# A minibinder against a DUF427 protein from Flexivirga

The target was a DUF427 domain-containing protein from Flexivirga: MNTPDGRVTAPNGVISIEPIGRTVRATLGGETVVDTADGIRLLEKDHEPVYYFPLADIPAHFLRPSQTHTVCPRKGQADYFDLVVGDAVISDAVWTYPEHYDDALDLAGYGSIYWDRMDAWYEDGRQITAPSHA

The starting design was a minibinder of 74 residues: SSVSDPRNRRNFRRLLRRLFAEKLAEGLTAAEIRRLEEEEGRYVHTGGASPEEIAAQRAVALEVLAEVAREAAR

The predicted pose of the binder on its target:
């Protein structure tokens, strides 16, 4: 059941997502890698907040599929993309969970970017250093 | 930690068993797989996780690897 503030909580109660509610932009090599108002904040027990973005809001020509896969106990198996931006190649920079466990949130269509692999991050045009806690 | 919950632990182990079996079948040794996880975090997702959470997940993952490797050797 969705909350009034747009927060959705997994059946196990330890992961939730909610709209960031602001425009988030990330840059690499003078290029904009993502610039979207449709980002979500993922809150997970024993984790720092993580921003996820619609994959469609990352220019497809920057994304190169990777063979890397990892596993999370709460979210499932992650698939990866490299970011290729001009001469910059950042291996496994973007991850996504195309499927989910029965008791987990559905994150299909969203991806996240390793924070420290970008040159800068902005929220509503103001430079930020970390995802907010809300 | 996430892996202290029996459902999470079961889900995690199931996917890791599949992944490690695939890597062994591709020709990697258990020692190589262990080294890749310990040195590079190749198989356990670490984005956003605290150091304590990462350590707990890796401990379980390495237990699973040992189990799968023993099964593959018989």
């Amino acid at each position: 059941m969705n909350t009034p503030d747009g927060r959705v909580t997994a059946p196990n109660g330890v992961i939730s997502i909610e709209p960031i509610g602001r425009t988030v932009r990330a840059t690499l090599g003078g290029e904009t890698v993502v610039d979207t108002a449709d980002g979500i904040r993922l809150l997970e027990k024993d984790h720092e907040p993580v921003y996820y973005f619609p994959l469609a809001d990352i220019p497809a020509h920057f994304l190169r599929p990777s063979q890397t896969h990892t596993v999370c106990p709460r979210k499932g198996q992650a698939d990866y993309f490299d970011l290729v931006v001009g001469d910059a190649v950042i291996s496994d920079a973007v991850w996504t969970y195309p499927e989910h466990y029965d008791d987990a949130l559905d994150l299909a269509g969203y991806g996240s970017i390793y924070w420290d692999r970008m040159d800068a991050w902005y929220e509503d045009g103001r430079q930020i250093t970390a995802p907010s806690h809300a | 930690s996430s892996v202290s919950d029996p459902r999470n632990r079961r889900n995690f182990r199931r996917l890791l068993r599949r992944l490690f079996a695939e890597k062994l079948a591709e020709g990697l040794t258990a020692a190589e797989i262990r080294r890749l996880e310990e040195e590079e975090g190749r198989y356990v997702h670490t984005g956003g996780a605290s150091p304590e959470e990462i350590a707990a997940q890796r401990a379980v993952a390495l237990e699973v690897l040992a189990e799968v490797a023993r099964e593959a050797a018989r």

The site consisted mostly of target loops. A stretch from Val71 to Arg74 lay at its centre, with Tyr101 and Asp103 on one flank, Asp46 to Glu48 on another, and the strand residues Tyr80 and Trp95 nearby. The binder met it with its amino terminus, helix 1, helix 3 and the loop preceding helix 3.

All structures and outcomes here were computed, and none was tested by experiment. Each mutant of the binder was compared with the parent sequence, meaning the best design up to that point.

## The helices and amino terminus around target Pro73

Changing phenylalanine 12 to leucine and glutamine 57 to leucine was predicted to make recognition deteriorate sharply. In helix 1, Phe12 had covered target Val71, Cys72 and Pro73, whereas the smaller leucine missed Cys72. Leu57, in helix 3, still touched Pro73. The binder's Val3 lost that proline, and its Gly48 lost a backbone hydrogen bond to target Glu48.

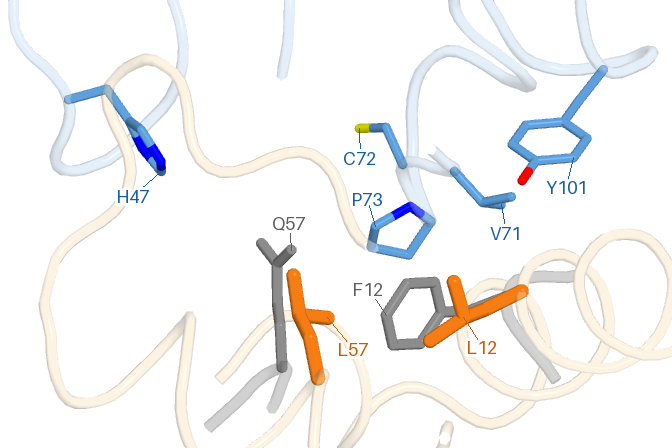
Phenylalanine 12 and glutamine 57 to leucine near target Val71, Cys72 and Pro73, with old side chains gray, new ones orange and target residues blue. The close-ups each come from a single predicted structure, whose polar contacts are dashed; the discussion ignores those that don't recur across predictions.

Leucine 16 to methionine with glutamate 53 to arginine was computed to be highly unfavorable for binding. Met16 kept leucine's contact with target Val71. Glu53, in helix 3, had lain against target His47 and the similarly charged Asp46. Arginine hydrogen-bonded to His47 but came near the target's positive Arg74, perhaps exchanging one repulsion for another. Binder Gly48 again lost its backbone bond.

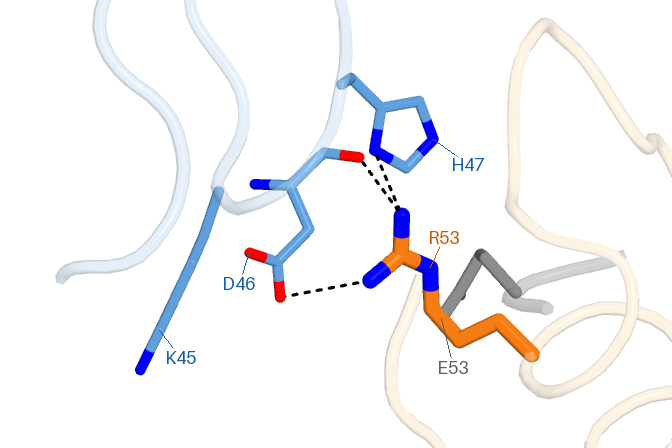
Glutamate 53 to arginine beside target Lys45, Asp46 and His47.

It seemed from the prediction that serine 1 to arginine with serine 2 to glutamate left affinity much lower. Ser2 had rested on target Pro73 and Arg74, which suggested a close fit for a small residue, and neither long, charged replacement held a steady contact. The backbone bonds from binder Gly48 and Ser50 to target Glu48 and Asp46 also disappeared.

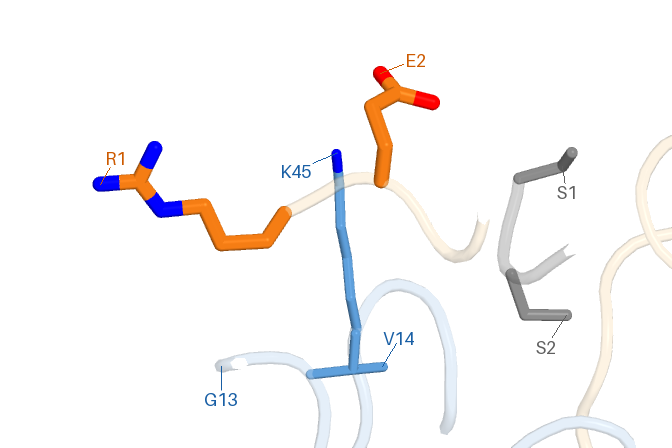
Serine 1 to arginine and serine 2 to glutamate near target Gly13, Val14 and Lys45, with the old binder laid onto the new pose.

Arginine 18 to methionine with glutamine 57 to tryptophan yielded a binder expected to grip less firmly than the parent sequence. Arg18, in helix 1, had grazed target Gln77, and methionine found no lasting partner. Trp57 kept the contact with target Pro73, but binder Ser2 and Val3 lost theirs, possibly crowded out by the large ring.

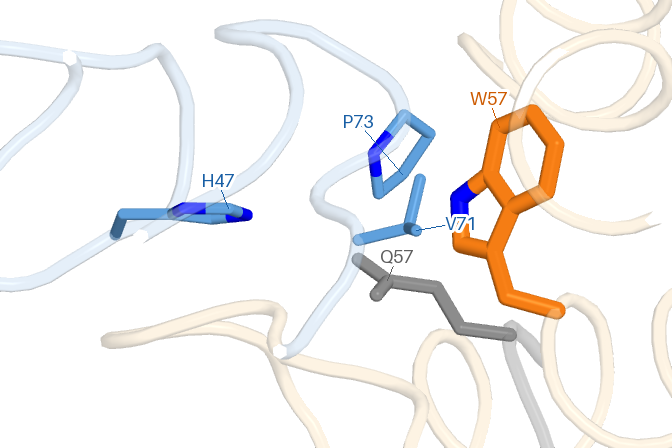
Glutamine 57 to tryptophan near target His47, Val71 and Pro73.

The modelled outcome of serine 1 to tyrosine with leucine 15 to methionine was a loss of engagement. Unlike the loosely placed serine, Tyr1 settled against target Val14, Pro73 and Arg74. Met15 retained leucine's partners, target Val71, Gly76 and Tyr101. However, the binder shifted and its Ser2 and Val3 left Pro73, so the new packing came at the expense of the old.

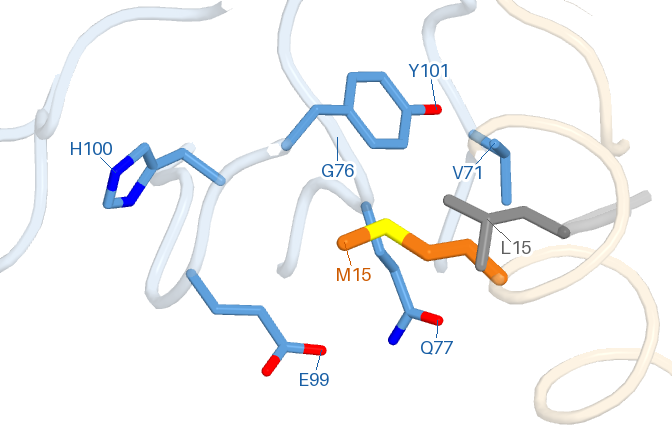
Leucine 15 to methionine near target Val71, Gly76, Gln77 and Tyr101.

## The binder loop and the start of helix 3

With tyrosine 43 changed to arginine and glutamate 53 to lysine, recognition was predicted to deteriorate greatly. The loop residue Tyr43 had paired its backbone with target Val71. Arginine instead bonded to target Thr68 and Asp92, and binder His45 and Gly48 lost their backbone bonds too. Lys53, like arginine before it, approached target Arg74. The new salt bridge to Asp92 appeared a poor substitute for the backbone pairing.

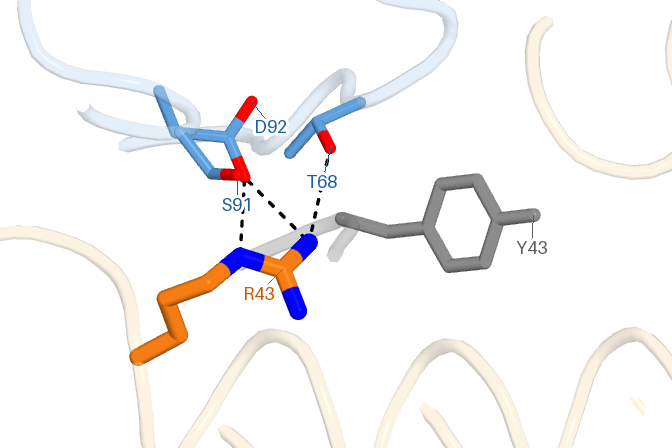
Tyrosine 43 to arginine near target Thr68, Ser91 and Asp92, with the old binder laid onto the new pose.

Glycine 47 to proline with glutamate 53 to valine was favorable for predicted binding. Gly47 had hardly reached the target, while proline lay against target Trp95 and may have stiffened the loop. Val53 touched target Asp46 without a charge conflict. Binder His45 gained contacts with target Thr70 and Tyr97 and a hydrogen bond to Tyr114. Both mutations entered the parent sequence, their separate contributions unresolved.

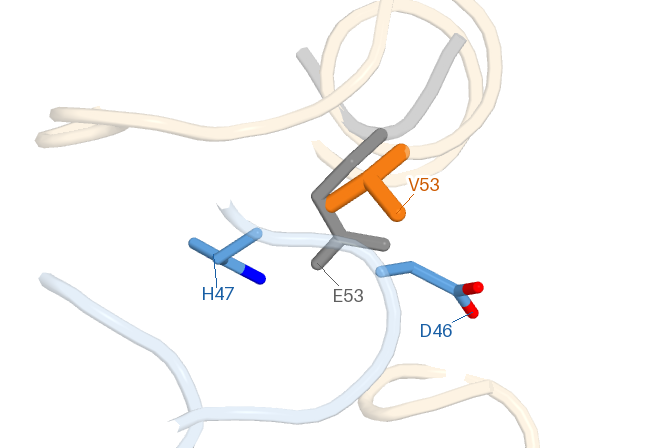
Glutamate 53 to valine beside target Asp46 and His47.

## Helix 1 and the flanks of the site

Asparagine 11 to arginine with threonine 29 to serine appeared to leave computed affinity higher. Asn11, in helix 1, had simply rested on target Tyr101. Arginine kept that contact, and its long, positive side chain added a salt bridge to target Asp103 and a hydrogen bond to the Pro73 backbone. Loop position 29 had no steady target contact before or after. The two were not tried separately, and both were carried forward.

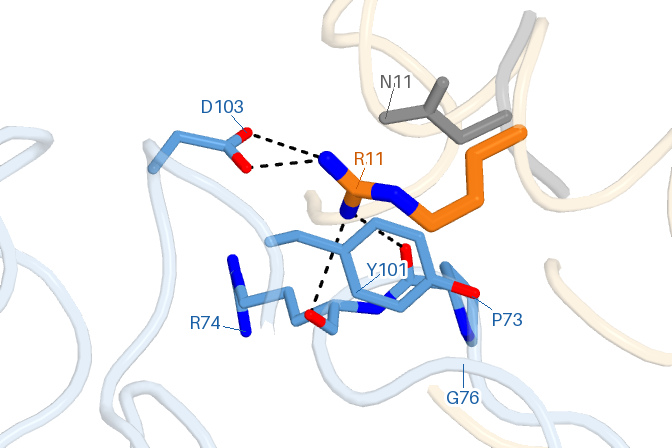
Asparagine 11 to arginine among target Pro73, Arg74, Gly76, Tyr101 and Asp103.

Arginine 7 to phenylalanine with leucine 15 to methionine gave a binder modelled to grip far less firmly. Arg7, in helix 1, had formed a salt bridge with target Asp103, which the uncharged ring could not replace. Met15 extended beyond target Val71 and Gly76 to Gln77 and Tyr101. The lost charge pair was a plausible cost, although methionine had now appeared in two losing mutants.

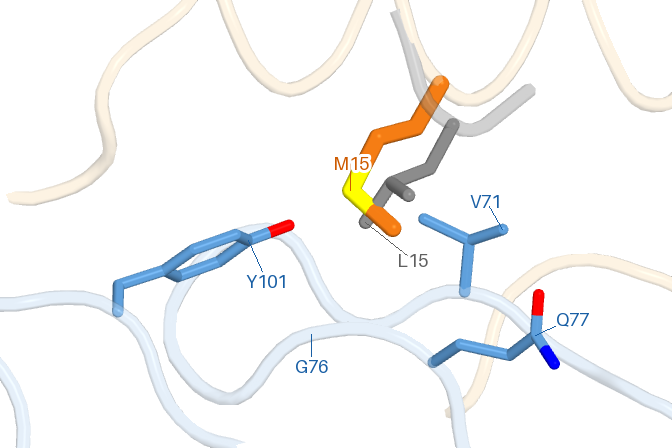
Leucine 15 to methionine near target Val71, Gly76, Gln77 and Tyr101.

For arginine 42 to lysine with glutamine 57 to leucine, the predicted outcome was essentially no change, and the parent sequence was retained. Either basic residue at loop position 42 only brushed target His69 and Thr70, and Leu57 preserved the contact with Pro73. This tolerance of Leu57 cast suspicion on Leu12 in the first mutant.

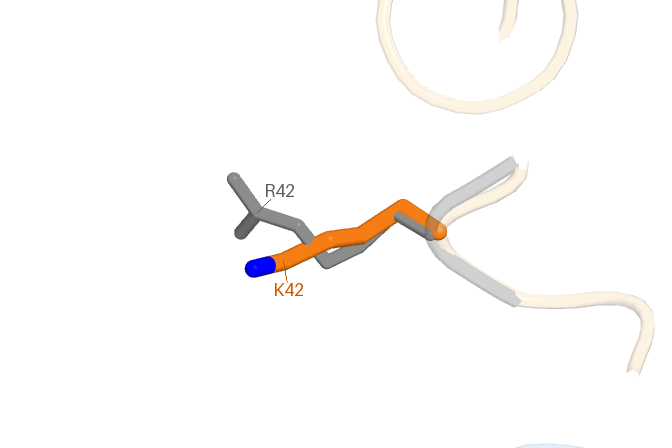
Arginine 42 to lysine, with no target residue close enough to be drawn.

## Contacts with target residues 46 to 50 and 71 to 74

When glycine 48 became threonine and alanine 49 became glutamine, modelled recognition deteriorated severely. Thr48 pressed against target Glu48 and Val50 but lacked glycine's backbone bond, and binder Ser50 lost its bond to target Asp46. Gln49 touched target His47 as alanine had. Threonine branches next to the backbone and may have suited this loop's shape poorly.

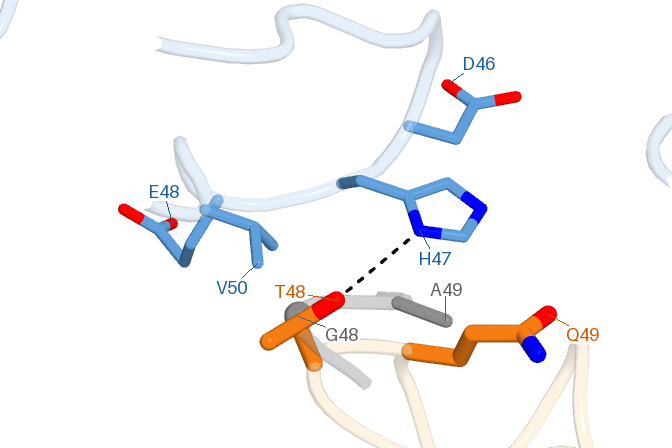
Glycine 48 to threonine and alanine 49 to glutamine beside target Asp46, His47, Glu48 and Val50.

Arginine 11 to histidine with tyrosine 43 to phenylalanine was predicted to be unfavorable for binding. Phe43 kept the backbone bond to target Val71. The shorter, largely neutral His11 still met target Tyr101 but gave up arginine's links to Asp103 and the Pro73 backbone, the likelier source of the loss.

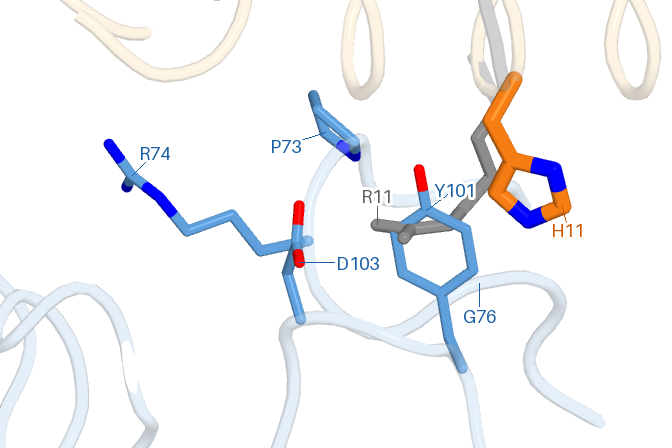
Arginine 11 to histidine among target Pro73, Arg74, Gly76, Tyr101 and Asp103.

It seemed that asparagine 8 to threonine with valine 53 to glutamate left predicted affinity higher. In helix 1, Asn8 had touched target Pro73, and threonine, with its methyl group, packed against Arg74 as well. The restored Glu53 regained target His47 despite the nearby negative Asp46. Both were carried forward, showing that valine had not been essential at position 53.

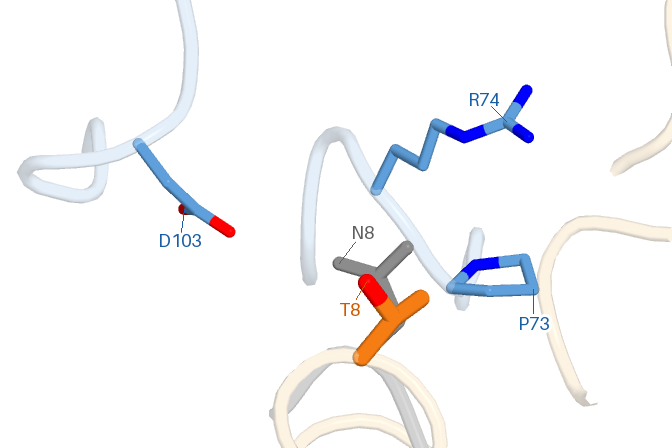
Asparagine 8 to threonine near target Pro73, Arg74 and Asp103.

Phenylalanine 12 to leucine with arginine 18 to methionine produced a binder expected to hold the target much less firmly. Leu12 again missed target Cys72, and Met18 forfeited a hydrogen bond that Arg18 by then made to target Gln77. Binder Val3, Arg7 and Thr8 also lost contacts. The repeated decline with Leu12 suggested that this patch suited a broad aromatic ring, though the mutation was never made alone.

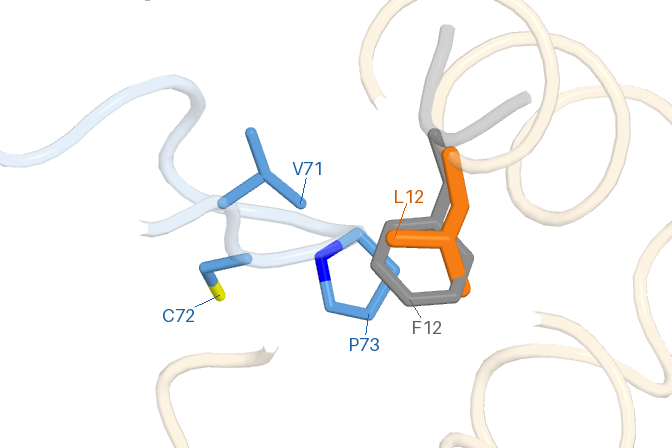
Phenylalanine 12 to leucine against target Val71, Cys72 and Pro73.

The computed outcome of serine 2 to aspartate with arginine 11 to tyrosine was a large loss of engagement. Asp2 kept serine's packing and added a salt bridge to target Arg74. Tyr11 lay on target Gly76 and Tyr101, without arginine's bonds to Asp103 and the backbone of Pro73 and Arg74. The binder shifted, and its His45 parted from target Tyr80 and Trp95.

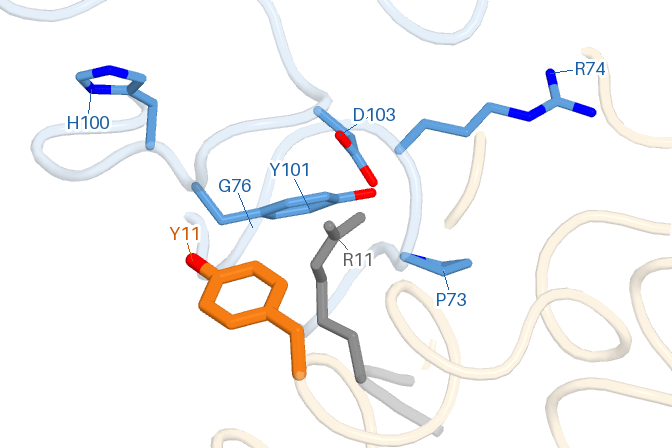
Arginine 11 to tyrosine near target Pro73, Arg74, Gly76, Tyr101 and Asp103.

With glycine 48 changed to asparagine and serine 50 to leucine, predicted recognition continued about unaltered, and the parent sequence stood. Both residues kept their backbone bonds to target Glu48 and Asp46 and added packing, and Asn48 also bonded to the target's Pro49 backbone. Losses at binder Arg7, Thr8 and Arg11 may have offset these gains. Asparagine readily adopts glycine-like backbone angles, which could explain why it preserved a pairing that threonine had not.

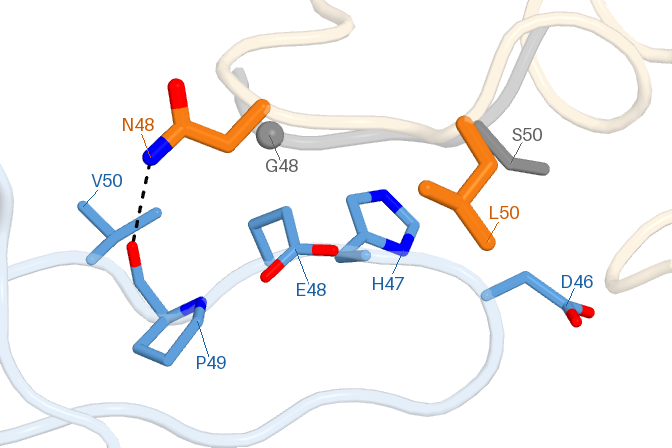
Glycine 48 to asparagine and serine 50 to leucine along target residues Asp46 to Val50.

Arginine 11 to methionine with glutamine 57 to valine was unfavorable for modelled binding. Val57 still touched target Pro73. Met11 kept the contact with target Tyr101 but, like histidine and tyrosine, made none of arginine's polar bonds. Length alone was apparently insufficient there.

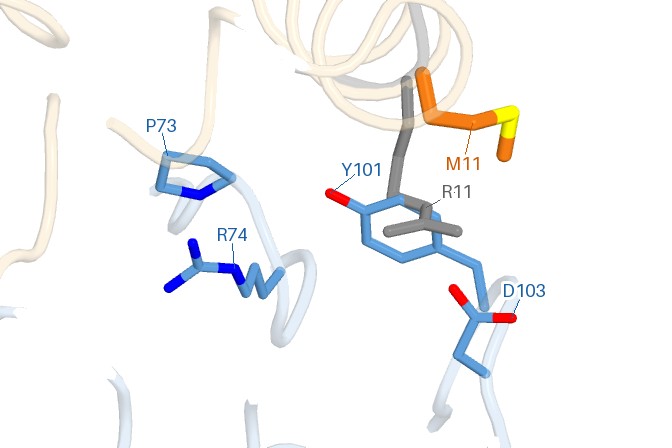
Arginine 11 to methionine near target Pro73, Arg74, Tyr101 and Asp103.

## The whole interface

The best design carried asparagine 8 to threonine, asparagine 11 to arginine, threonine 29 to serine and glycine 47 to proline. It was predicted to bind far better than the starting design, with a confidently modelled interface.

Its sequence was: SSVSDPRTRRRFRRLLRRLFAEKLAEGLSAAEIRRLEEEEGRYVHTPGASPEEIAAQRAVALEVLAEVAREAAR

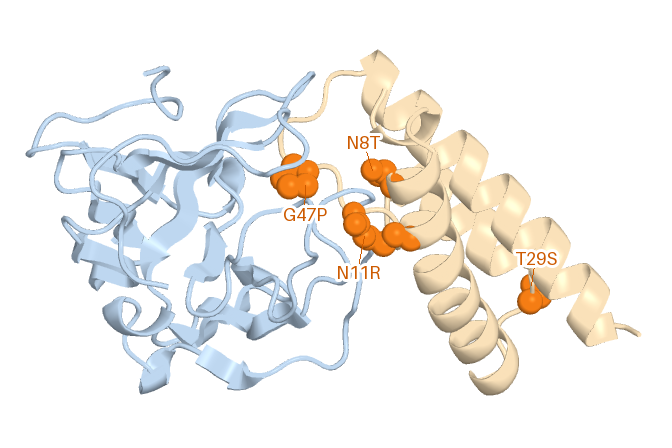
The final complex, with the target pale blue, the binder pale orange and side chains that differ from the start as orange spheres.

Since mutations came in pairs, preferences at single positions remained inferences. The predictions favored covering target Val71 to Pro73 with an aromatic ring at binder position 12, supported by leucines at 15 and 16 and compact residues at 2, 3 and 8. They favored arginine at 11, bridging target Asp103 and the backbone of Pro73 and Arg74, and keeping the arginines at 7 and 18 beside target Asp103 and Gln77.

In the binder loop, they favored intact backbone pairing of positions 43 and 45 with target Val71, 48 with Glu48 and 50 with Asp46. His45 among the target's tyrosines, Pro47 against target Trp95, and glycine or asparagine at 48 suited that arrangement.

They disfavored positive charge at 53, large or charged residues at the amino terminus, and threonine at 48. Above all, new salt bridges or extra packing brought no predicted benefit when they displaced the contacts around target Pro73 or broke the loop's backbone bonds.